Client: The target is a blue (type 1) copper domain-containing protein from Alphaproteobacteria.

Target sequence: MLLVAAAELAGAAATHRIVQKGRAFGVGEIAINRGDTLLFTNEDEFLHQIYVASGGMTFDSNEQPPGQTIDVHFPSSGAFTVRCHIHPKMLLTVHVQ

Starting antibody Fv, with heavy (HC) and light (LC) chains each numbered sequentially: VH: EVQLQQSGAELVRPGALVKLSCKASGFTSTNDDVHWVKQRPEQGLELIGWIYLSNGQTIYDPKFQDKASITADTSSNTAYLQLSSLTSEDTAVYYCARRPSIKTTYWGQGTTLTVSS VL: DIKMTQSPSSMSASLGESVTITCKASRDIEESLSWYQQKPWKSPKTLIYYTDELTDGVPSRFSGSGSGQDYSLTISSLESDDTATYYCLQRLYFPLTFGSGTKLELK

A model of the two together, with the target as the first chain:
């Protein structure tokens, strides 16, 4: 029995774009694979400050000016919540498989 | 024992260039940023800009884009503020600051820069 | 840029009194306002973020309020240690901008 080319599958990381506009992430949730990147872009005319304080993860982008892109990596599988310190109603649930 | 230690006072002539430093100790994360703030004696506080420690990107207040250059060396946990083409208006105390959380800000002790002809 | 008009520029008050410092923003900053304290010869210290949220270790005699363009910091039961200059900072619009400061001296 030969090993399948599992190493080839492990090299295929993806980038998922999340646009912050209108004080919203555009979607309420997203599903991604381990090793994938979320790329947050601020398309509002004001600051955002995104953070994660769930799923055993602590992350804070600090100030994110208009046009600034923040990339976020999740440490493990599970569910994580992305929020904004400036706009408390903003929420995105990230499911990492 | 978390602290930011800034470099010593500088006395320089107009037209010179100076590089100020801000060394962090007791921090375990490089996910925050380092802000630089200028304070002139009668003028209050002005944000110069900041650097994201995670990727080295810099943000500047437009007033400082042609004056200031912010860099960081993560291997030594040190951030730098370089000021060029110095004039008397650059005479100030310069602070660095880090915010590991929304509730917690650490400030350096300040570096006094005097530009004198 | 957002102009932060802070008043008064200076004031004196007695121990145990209550004082209020104001900041007016040139446009709605949606409660994205912080207050800083700078004691003489010291670096600044954050007192309040997001209009009314006290940072750790700040006594409850400090309070913030406001919305839209109008914000205030109130210090009740003044102590001698409150001698400082107080600054507001708006954090909604880039570039971030400070108020001009209010110097508080105790009699």
């Amino acid at each position: 029995m030969l090993l399948v080319a599992a190493a080839e599958l492990a090299g295929a990381a993806a980038t998922h774009r999340i646009v912050q506009k209108g004080r919203a992430f555009g979607v309420g949730e997203i599903a991604i694979n381990r090793g994938d990147t979320l790329l947050f872009t601020n398309e509002d005319e004001f600051l955002h400050q995104i953070y994660v304080a769930s799923g055993g993860m602590t992350f804070d982008s600090n100030e994110q000016p208009p046009g600034q892109t923040i990339d976020v990596h999740f440490p493990s599988s599970g569910a994580f919540t992305v929020r904004c310190h400036i706009h408390p109603k903003m929420l995105l649930t990230v499911h990492v498989q | 024992e978390v602290q930011l230690q800034q470099s010593g006072a500088e006395l320089v002539r107009p037209g010179a260039l100076v590089k100020l430093s801000c060394k962090a100790s007791g921090f375990t994360s490089t996910n925050d940023d380092v802000h630089w703030v200028k304070q002139r004696p009668e003028q209050g506080l002005e944000l110069i800009g900041w650097i994201y420690l995670s990727n080295g990107q810099t943000i500047y207040d437009p007033k400082f884009q042609d004056k200031a250059s912010i860099t960081a060396d993560t291997s030594s946990n040190t951030a730098y503020l370089q000021l060029s083409s110095l004039t008397s208006e650059d005479t100030a105390v310069y602070y660095c600051a880090r915010r590991p959380s929304i509730k917690t800000t650490y400030w350096g002790q300040g570096t006094t820069l005097t530009v004198s002809s | 840029d957002i102009k932060m008009t802070q008043s008064p520029s200076s004031m004196s008050a007695s121990l145990g009194e209550s004082v209020t410092i104001t900041c007016k923003a040139s446009r709605d900053i949606e409660e994205s306002l912080s207050w800083y304290q700078q004691k003489p010869w010291k670096s600044p210290k954050t007192l309040i973020y997001y209009t009314d949220e006290l940072t750790d270790g700040v006594p409850s005699r400090f309070s913030g309020s406001g919305s839209g363009q109008d914000y205030s910091l109130t210090i009740s039961s003044l102590e001698s240690d409150d001698t400082a200059t107080y600054y507001c900072l708006q954090r909604l619009y880039f570039p971030l901008t400070f108020g001009s400061g209010t110097k508080l001296e105790l009699k």

Consultant: All structures and binding effects here are predictions from modelled interfaces, not measurements.

Client: The first step changes HC Asn31 to Met, LC Leu92 to Phe and LC Tyr93 to Thr. Asn31 grazes target Asp60 and Asn62, both LC residues pack against target Phe46, and Leu92 shares a backbone hydrogen bond with target Leu47. Would you agree that the variant is predicted to bind better?

Consultant: I disagree; it is predicted to bind worse. No reliable pose emerges, so contacts cannot explain why. The starting design remains the parent, our best so far.

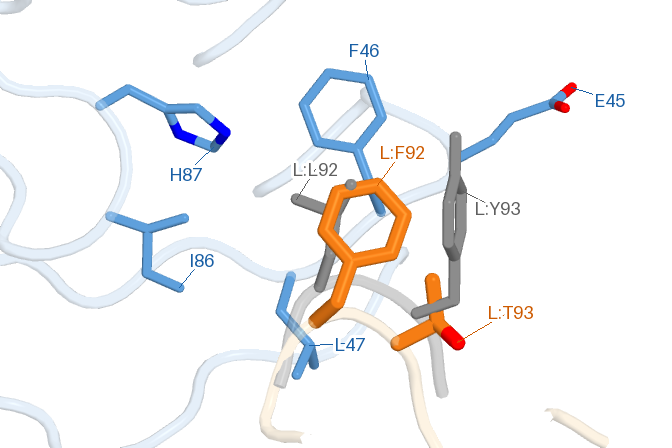
LC Leu92 to Phe and Tyr93 to Thr near target Phe46 and Leu47, with old side chains gray, new ones orange and target residues blue. Dashes in these pictures mark polar contacts in a single prediction; the description keeps to bonds found in a majority of the models.

Client: HC Arg99 forms a salt bridge with target Glu63, and LC Tyr93 rests on target Phe46. What affinity change is expected from Arg99 to His with Tyr93 to Ala?

Consultant: A large predicted decrease, with no dependable pose. Histidine is shorter and mostly uncharged, and alanine has no ring, so both contacts may suffer.

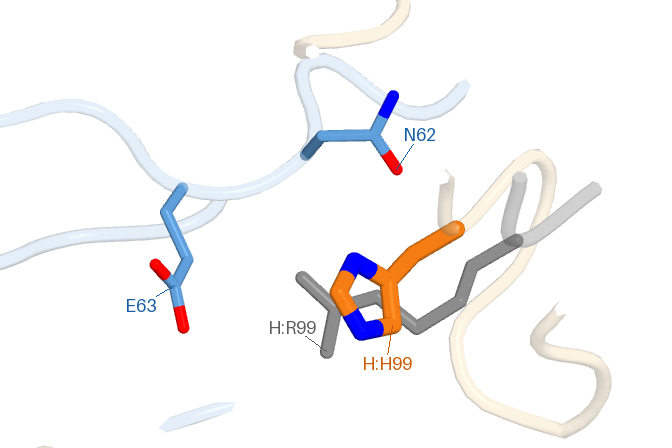
HC Arg99 to His near target Asn62 and Glu63.

Client: Next are HC Asn31 to Ser, Tyr52 to Arg and Pro100 to Val. Asn31 grazes the target, Pro100 has no steady contact, and Tyr52 hydrogen-bonds to the target's Glu63 backbone while packing on its Gln68 and Ile70. Is weaker binding predicted?

Consultant: No, much better binding is predicted, and this becomes the parent. Arg52 keeps the Glu63 and Ile70 contacts and adds hydrogen bonds to target Gln68 and the Ser61 backbone. Ser31 stays marginal, while the backbones of Val100 and HC Ser101 bond to target Asn62. Arginine's several donors and a backbone freed from proline plausibly suit this polar stretch, though neither is tested alone.

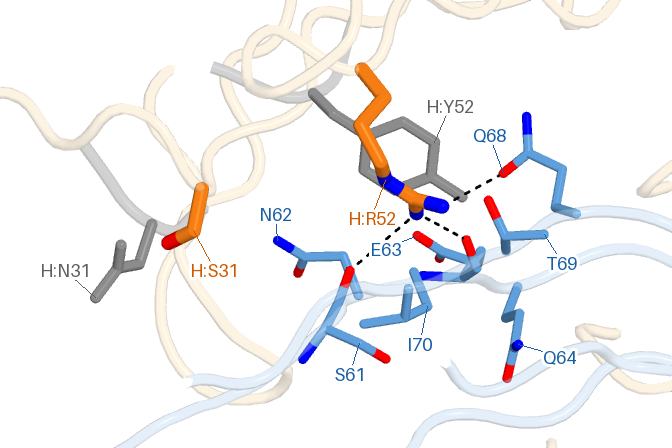
HC Tyr52 to Arg and Asn31 to Ser near target Ser61, Asn62, Glu63 and Gln68.

Client: Do HC Ile102 to Val, LC Tyr50 to Lys and LC Tyr93 to His leave predicted binding better or worse? Ile102 touches target Asp60 and His85, Tyr50 covers target Ile86 and Pro88, and Tyr93 meets target Phe46.

Consultant: Far worse, by prediction. Val102 loses the backbone bond to Asp60, Lys50 trades its packing for a bond to the His85 backbone, and His93 only brushes Phe46. Several small losses probably add up.

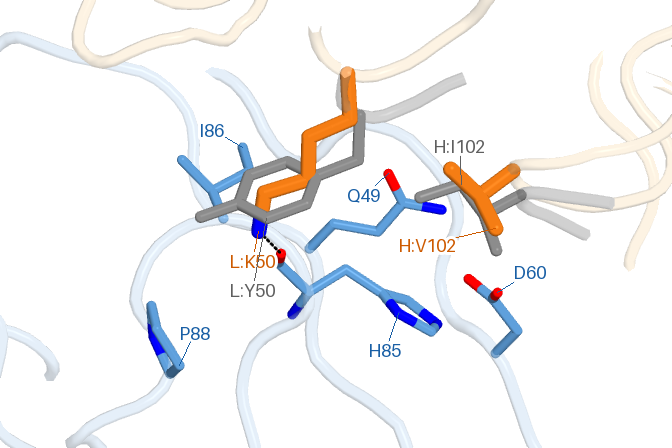
HC Ile102 to Val and LC Tyr50 to Lys near target Asp60, His85, Ile86 and Pro88.

Client: HC Ile59 packs on target Pro65 and Gln68, LC Tyr93 on target Phe46, and LC Leu96 on target Leu47 and Glu63. Is complex formation favoured by Ile59 to Leu, Tyr93 to Phe and Leu96 to Tyr?

Consultant: It is strongly disfavoured in the model, which finds no convincing pose. Tyr96 may be too bulky, but the three effects cannot be separated.

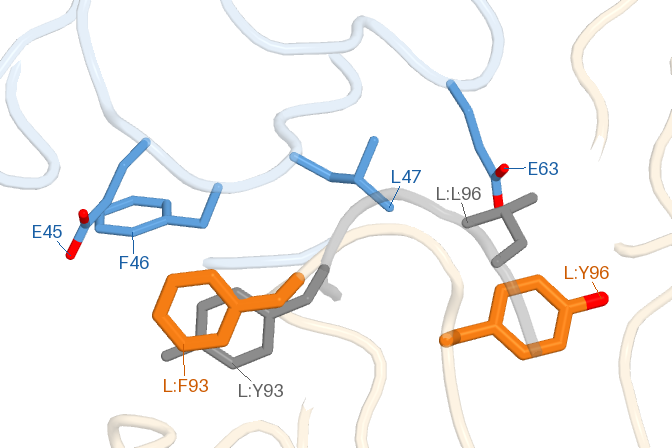
LC Tyr93 to Phe and Leu96 to Tyr near target Phe46, Leu47 and Glu63.

Client: Take HC Trp50 to Asn, Arg52 to Ile and Ser101 to Tyr. Trp50 lies against target Glu63 and Pro65, Arg52 makes its three hydrogen bonds, and Ser101 meets target Asp60 and Asn62. Suppose I claim this beats the parent.

Consultant: I disagree; predicted binding is far worse, and placement is uncertain. Losing both a broad ring and arginine's donors is a plausible cause.

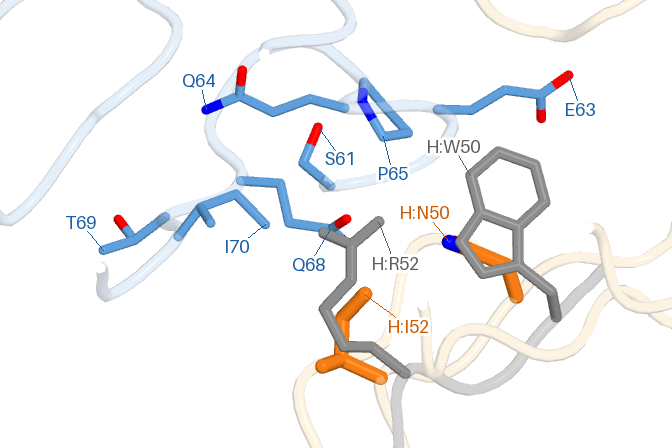
HC Arg52 to Ile and Trp50 to Asn near target Ser61, Glu63, Pro65 and Gln68.

Client: What is expected from HC Asp33 to Tyr, HC Ser101 to Gln and LC Leu96 to Tyr? Asp33 sits near the like charge of target Glu63, Ser101 touches target Asp60 and Asn62, and Leu96 target Leu47 and Glu63.

Consultant: A large drop in predicted affinity, without a trustworthy pose. All three side chains grow, so crowding may outweigh any relief from repulsion.

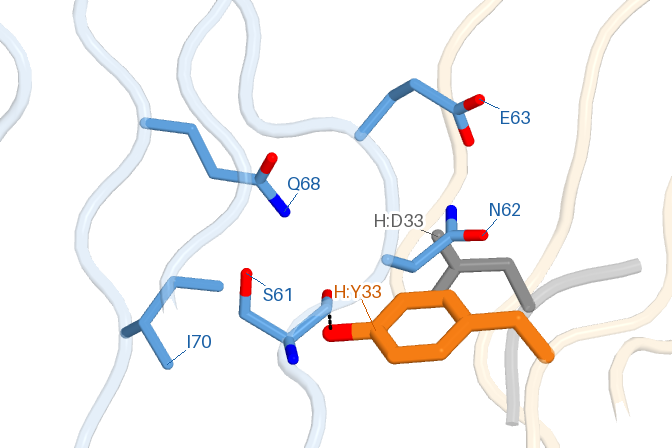
HC Asp33 to Tyr near target Asn62 and Glu63.

Client: Is HC Arg99 to Asn with LC Leu92 to Ile expected to weaken binding? Arg99 pairs with target Glu63 and bonds to target Asn62 through its backbone; Leu92 holds target Phe46 and Leu47.

Consultant: Yes, weaker binding is predicted. Ile92 keeps its contacts and adds target Ile86, but Asn99 loses the salt bridge, and HC Val100 and Ser101 release Asn62. The missing charge is the likelier cause.

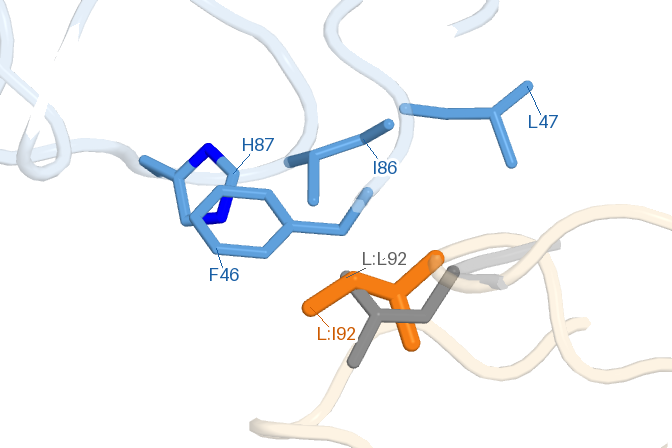
LC Leu92 to Ile near target Phe46, Leu47 and Ile86.

Client: LC Tyr93 packs on target Phe46, while LC Phe94 now just brushes target Leu47. Is modelled binding better or worse with Tyr93 to Phe and Phe94 to Leu?

Consultant: Better, the model says, making this the parent. Phe93 keeps the ring contact, and Leu94 packs on target Leu47 and Pro65, perhaps because its flexible shape fits that nonpolar patch. A few contacts shift elsewhere. Phe93 also appears in an earlier losing variant, so its companions evidently matter.

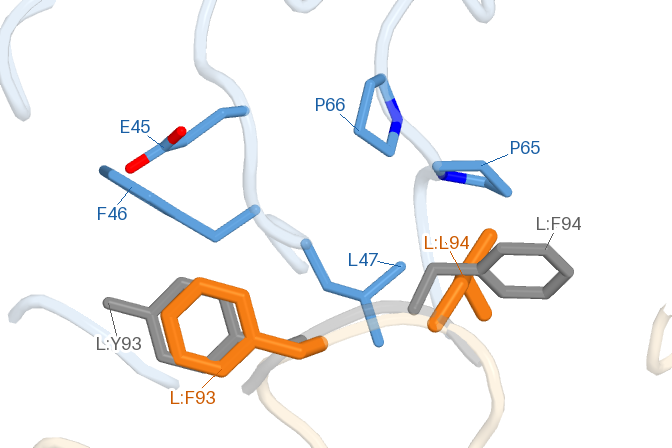
LC Tyr93 to Phe and Phe94 to Leu near target Phe46, Leu47 and Pro65.

Client: Do HC Ser31 to Asn and Arg52 to Asn favour the complex? Ser31 skims target Asn62; Arg52 bonds to target Ser61, Glu63 and Gln68.

Consultant: They are predicted to disfavour it. Asn31 gains hydrogen bonds to target Asp60, Ser61 and Asn62, but Asn52 has no steady contact and the HC Arg99 salt bridge disappears. Position 52 seems to need reach as well as polarity.

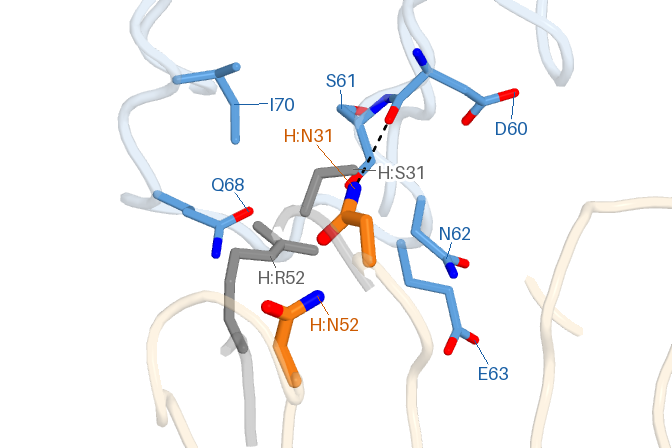
HC Arg52 to Asn and Ser31 to Asn near target Asp60, Ser61, Glu63 and Gln68.

Client: HC Ile59 packs on target Pro65, and HC Ser101 on target Asp60. Ile59 to Val with Ser101 to Thr is predicted to make a better binder: agree or disagree?

Consultant: Disagree; modelled binding is worse. Thr101 keeps its contact, but the shorter Val59 scarcely reaches Pro65, and LC Tyr50 loses a hydrogen bond. Even one methyl group may matter at 59.

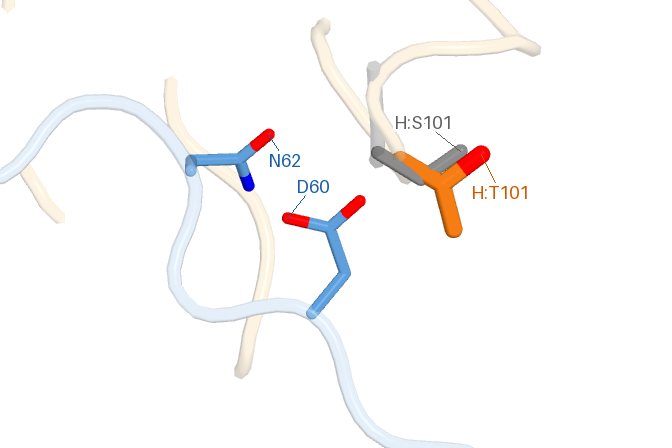
HC Ser101 to Thr near target Asp60 and Asn62.

Client: What affinity change is expected for HC Ser101 to Gly and LC Tyr50 to Ser? Ser101 meets target Asp60; Tyr50 packs on target Ile86 and Pro88 and bonds to the Ile86 backbone.

Consultant: None to speak of is predicted, so the parent stays. Ser50 gives up those contacts, while the backbones of Gly101 and HC Ser31 bond to target Asn62, and HC Ile102 gains target Gln49. These gains may offset the lost ring.

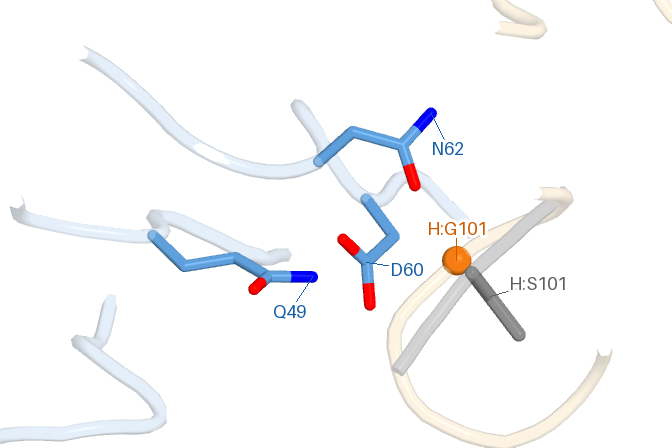
HC Ser101 to Gly near target Gln49, Asp60 and Asn62.

Client: LC Glu30 forms a salt bridge with target Arg23 and a hydrogen bond with target His87; LC Leu92 holds target Phe46 and Leu47. Would Glu30 to Arg with Leu92 to Phe be predicted to bind less well?

Consultant: Yes, much weaker binding is predicted, with no settled pose. Arg30 would face another positive charge, and Phe92 may add crowding.

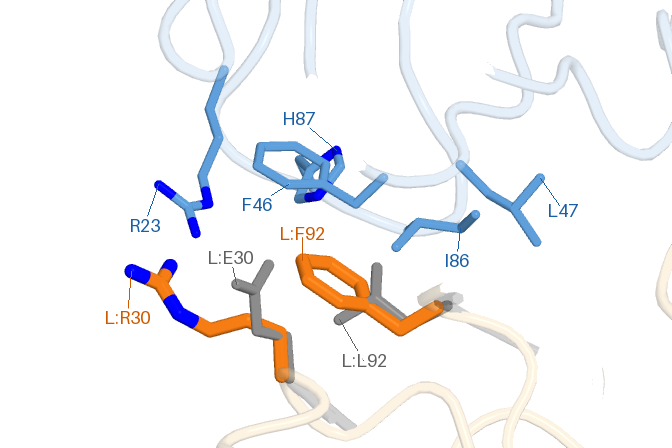
LC Leu92 to Phe and Glu30 to Arg near target Arg23, Phe46 and His87.

Client: Better or worse with HC Ser101 to Phe, LC Glu30 to Arg and LC Tyr50 to Ile? The old residues contact target Asp60, Arg23 and His87, and Ile86 and Pro88, respectively.

Consultant: Far worse in the prediction, and the pose is unresolved. Charge reversal is again a suspect, as is bulk at 101.

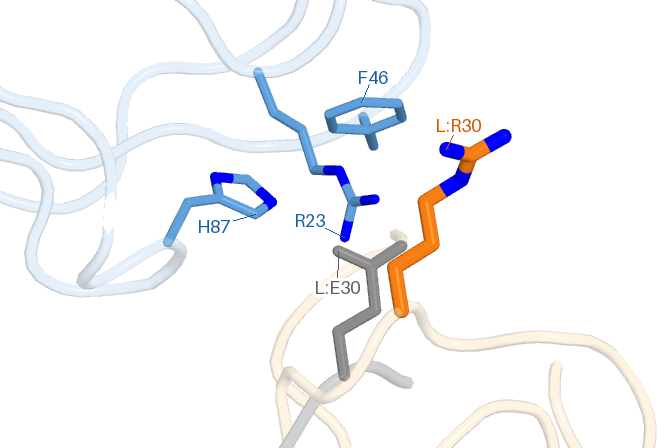
LC Glu30 to Arg near target Arg23 and His87.

Client: Do HC Ser101 to Phe, LC Ser32 to Thr and LC Leu92 to Val favour association? Ser101 meets target Asp60, Ser32 grazes target Ile86, and Leu92 holds target Phe46 and Leu47.

Consultant: The model strongly disfavours it and offers no firm pose. Every variant with a large residue at 101 fares badly, suggesting limited room, although each carries other substitutions.

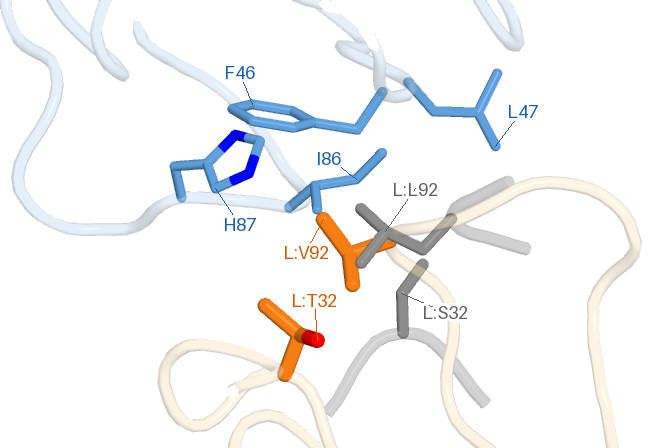
LC Leu92 to Val and Ser32 to Thr near target Phe46, Leu47 and Ile86.

Client: HC Val100 bonds to target Asn62 through its backbone, and LC Arg91 pairs with target Glu63. Would you agree that Val100 to Leu with Arg91 to Tyr improves on the parent?

Consultant: I disagree; it is predicted to bind far worse and cannot be placed reliably. Tyrosine cannot supply the salt bridge, which suggests Glu63 wants both its arginine partners.

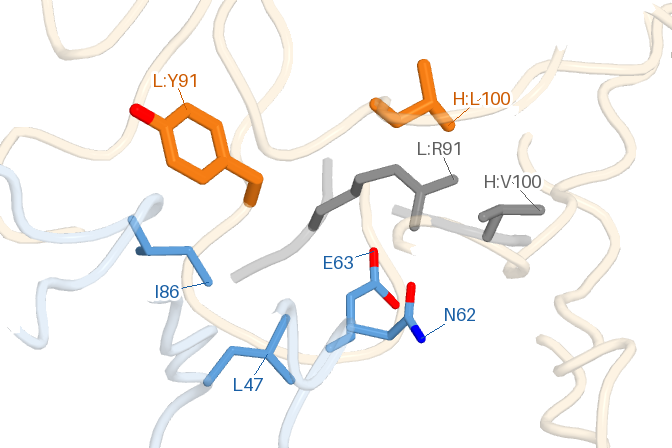
LC Arg91 to Tyr and HC Val100 to Leu near target Asn62 and Glu63.

Client: HC Ser31 and Asp32 only skim target Asn62. How is affinity expected to change with Ser31 to Thr and Asp32 to Arg?

Consultant: A large decrease is predicted. Thr31 stays marginal and Arg32 gains a salt bridge with target Asp60, but HC Trp50, Arg99 and Ser101 each lose a contact. The new pairing may come at the cost of the surrounding fit.

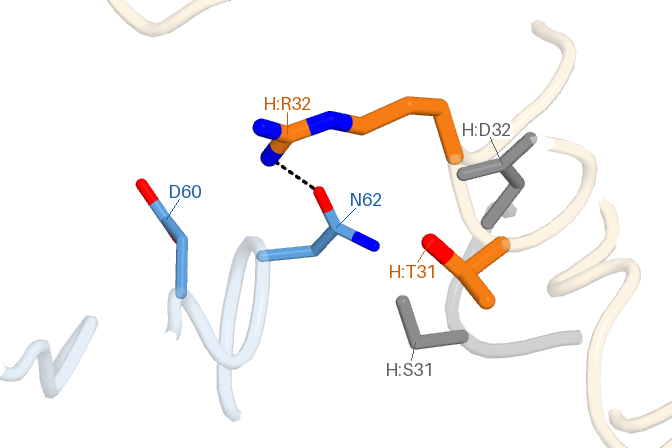
HC Asp32 to Arg and Ser31 to Thr near target Asp60 and Asn62.

Client: Is weaker binding predicted for HC Ile59 to Tyr, LC Glu30 to Tyr and LC Leu94 to Met? Ile59 packs on target Pro65, Glu30 engages target Arg23 and His87, and Leu94 spans target Leu47 and Pro65.

Consultant: Yes, far weaker predicted binding. Tyr59 and Met94 both let go of Pro65, and Tyr30 still touches Arg23 but without charge pairing. Both losses probably contribute.

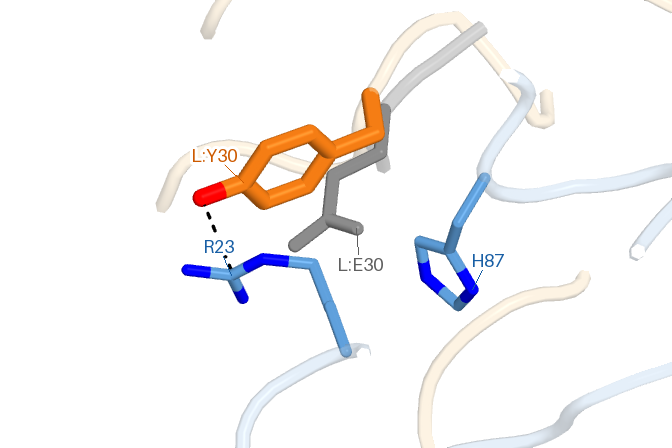
LC Glu30 to Tyr near target Arg23 and His87.

Client: Which design is best overall?

Consultant: The one carrying HC Asn31 to Ser, Tyr52 to Arg and Pro100 to Val, plus LC Tyr93 to Phe and Phe94 to Leu. It is predicted to bind far better than the start, with a confidently modelled interface.

Its sequence: VH: EVQLQQSGAELVRPGALVKLSCKASGFTSTSDDVHWVKQRPEQGLELIGWIRLSNGQTIYDPKFQDKASITADTSSNTAYLQLSSLTSEDTAVYYCARRVSIKTTYWGQGTTLTVSS VL: DIKMTQSPSSMSASLGESVTITCKASRDIEESLSWYQQKPWKSPKTLIYYTDELTDGVPSRFSGSGSGQDYSLTISSLESDDTATYYCLQRLFLPLTFGSGTKLELK

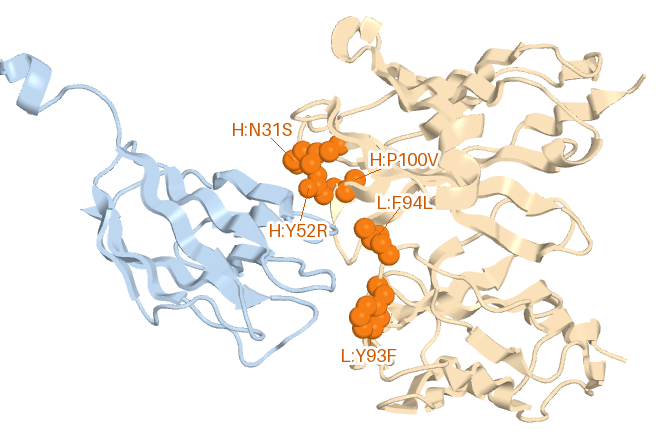
The whole final complex, with the target pale blue, the binder pale orange and side chains that differ from the start as orange spheres.

Client: What does this target want from a binder?

Consultant: The predictions favour arginines at HC 99 and LC 91 for target Glu63, glutamate at LC 30 for target Arg23, and a long hydrogen-bond donor, arginine, at HC 52. They favour an HC 99 to 102 loop whose backbone meets target Asp60 and Asn62, with serine or possibly glycine at 101. For packing, they favour LC Leu92, Phe93 and Leu94 against target Phe46, Leu47 and Pro65, joined at Pro65 by HC Trp50 and Ile59.

They discourage removing or reversing those paired charges, bulk at HC 101 or LC 96, and new contacts that displace existing ones. Since substitutions always come in groups, each preference remains an inference.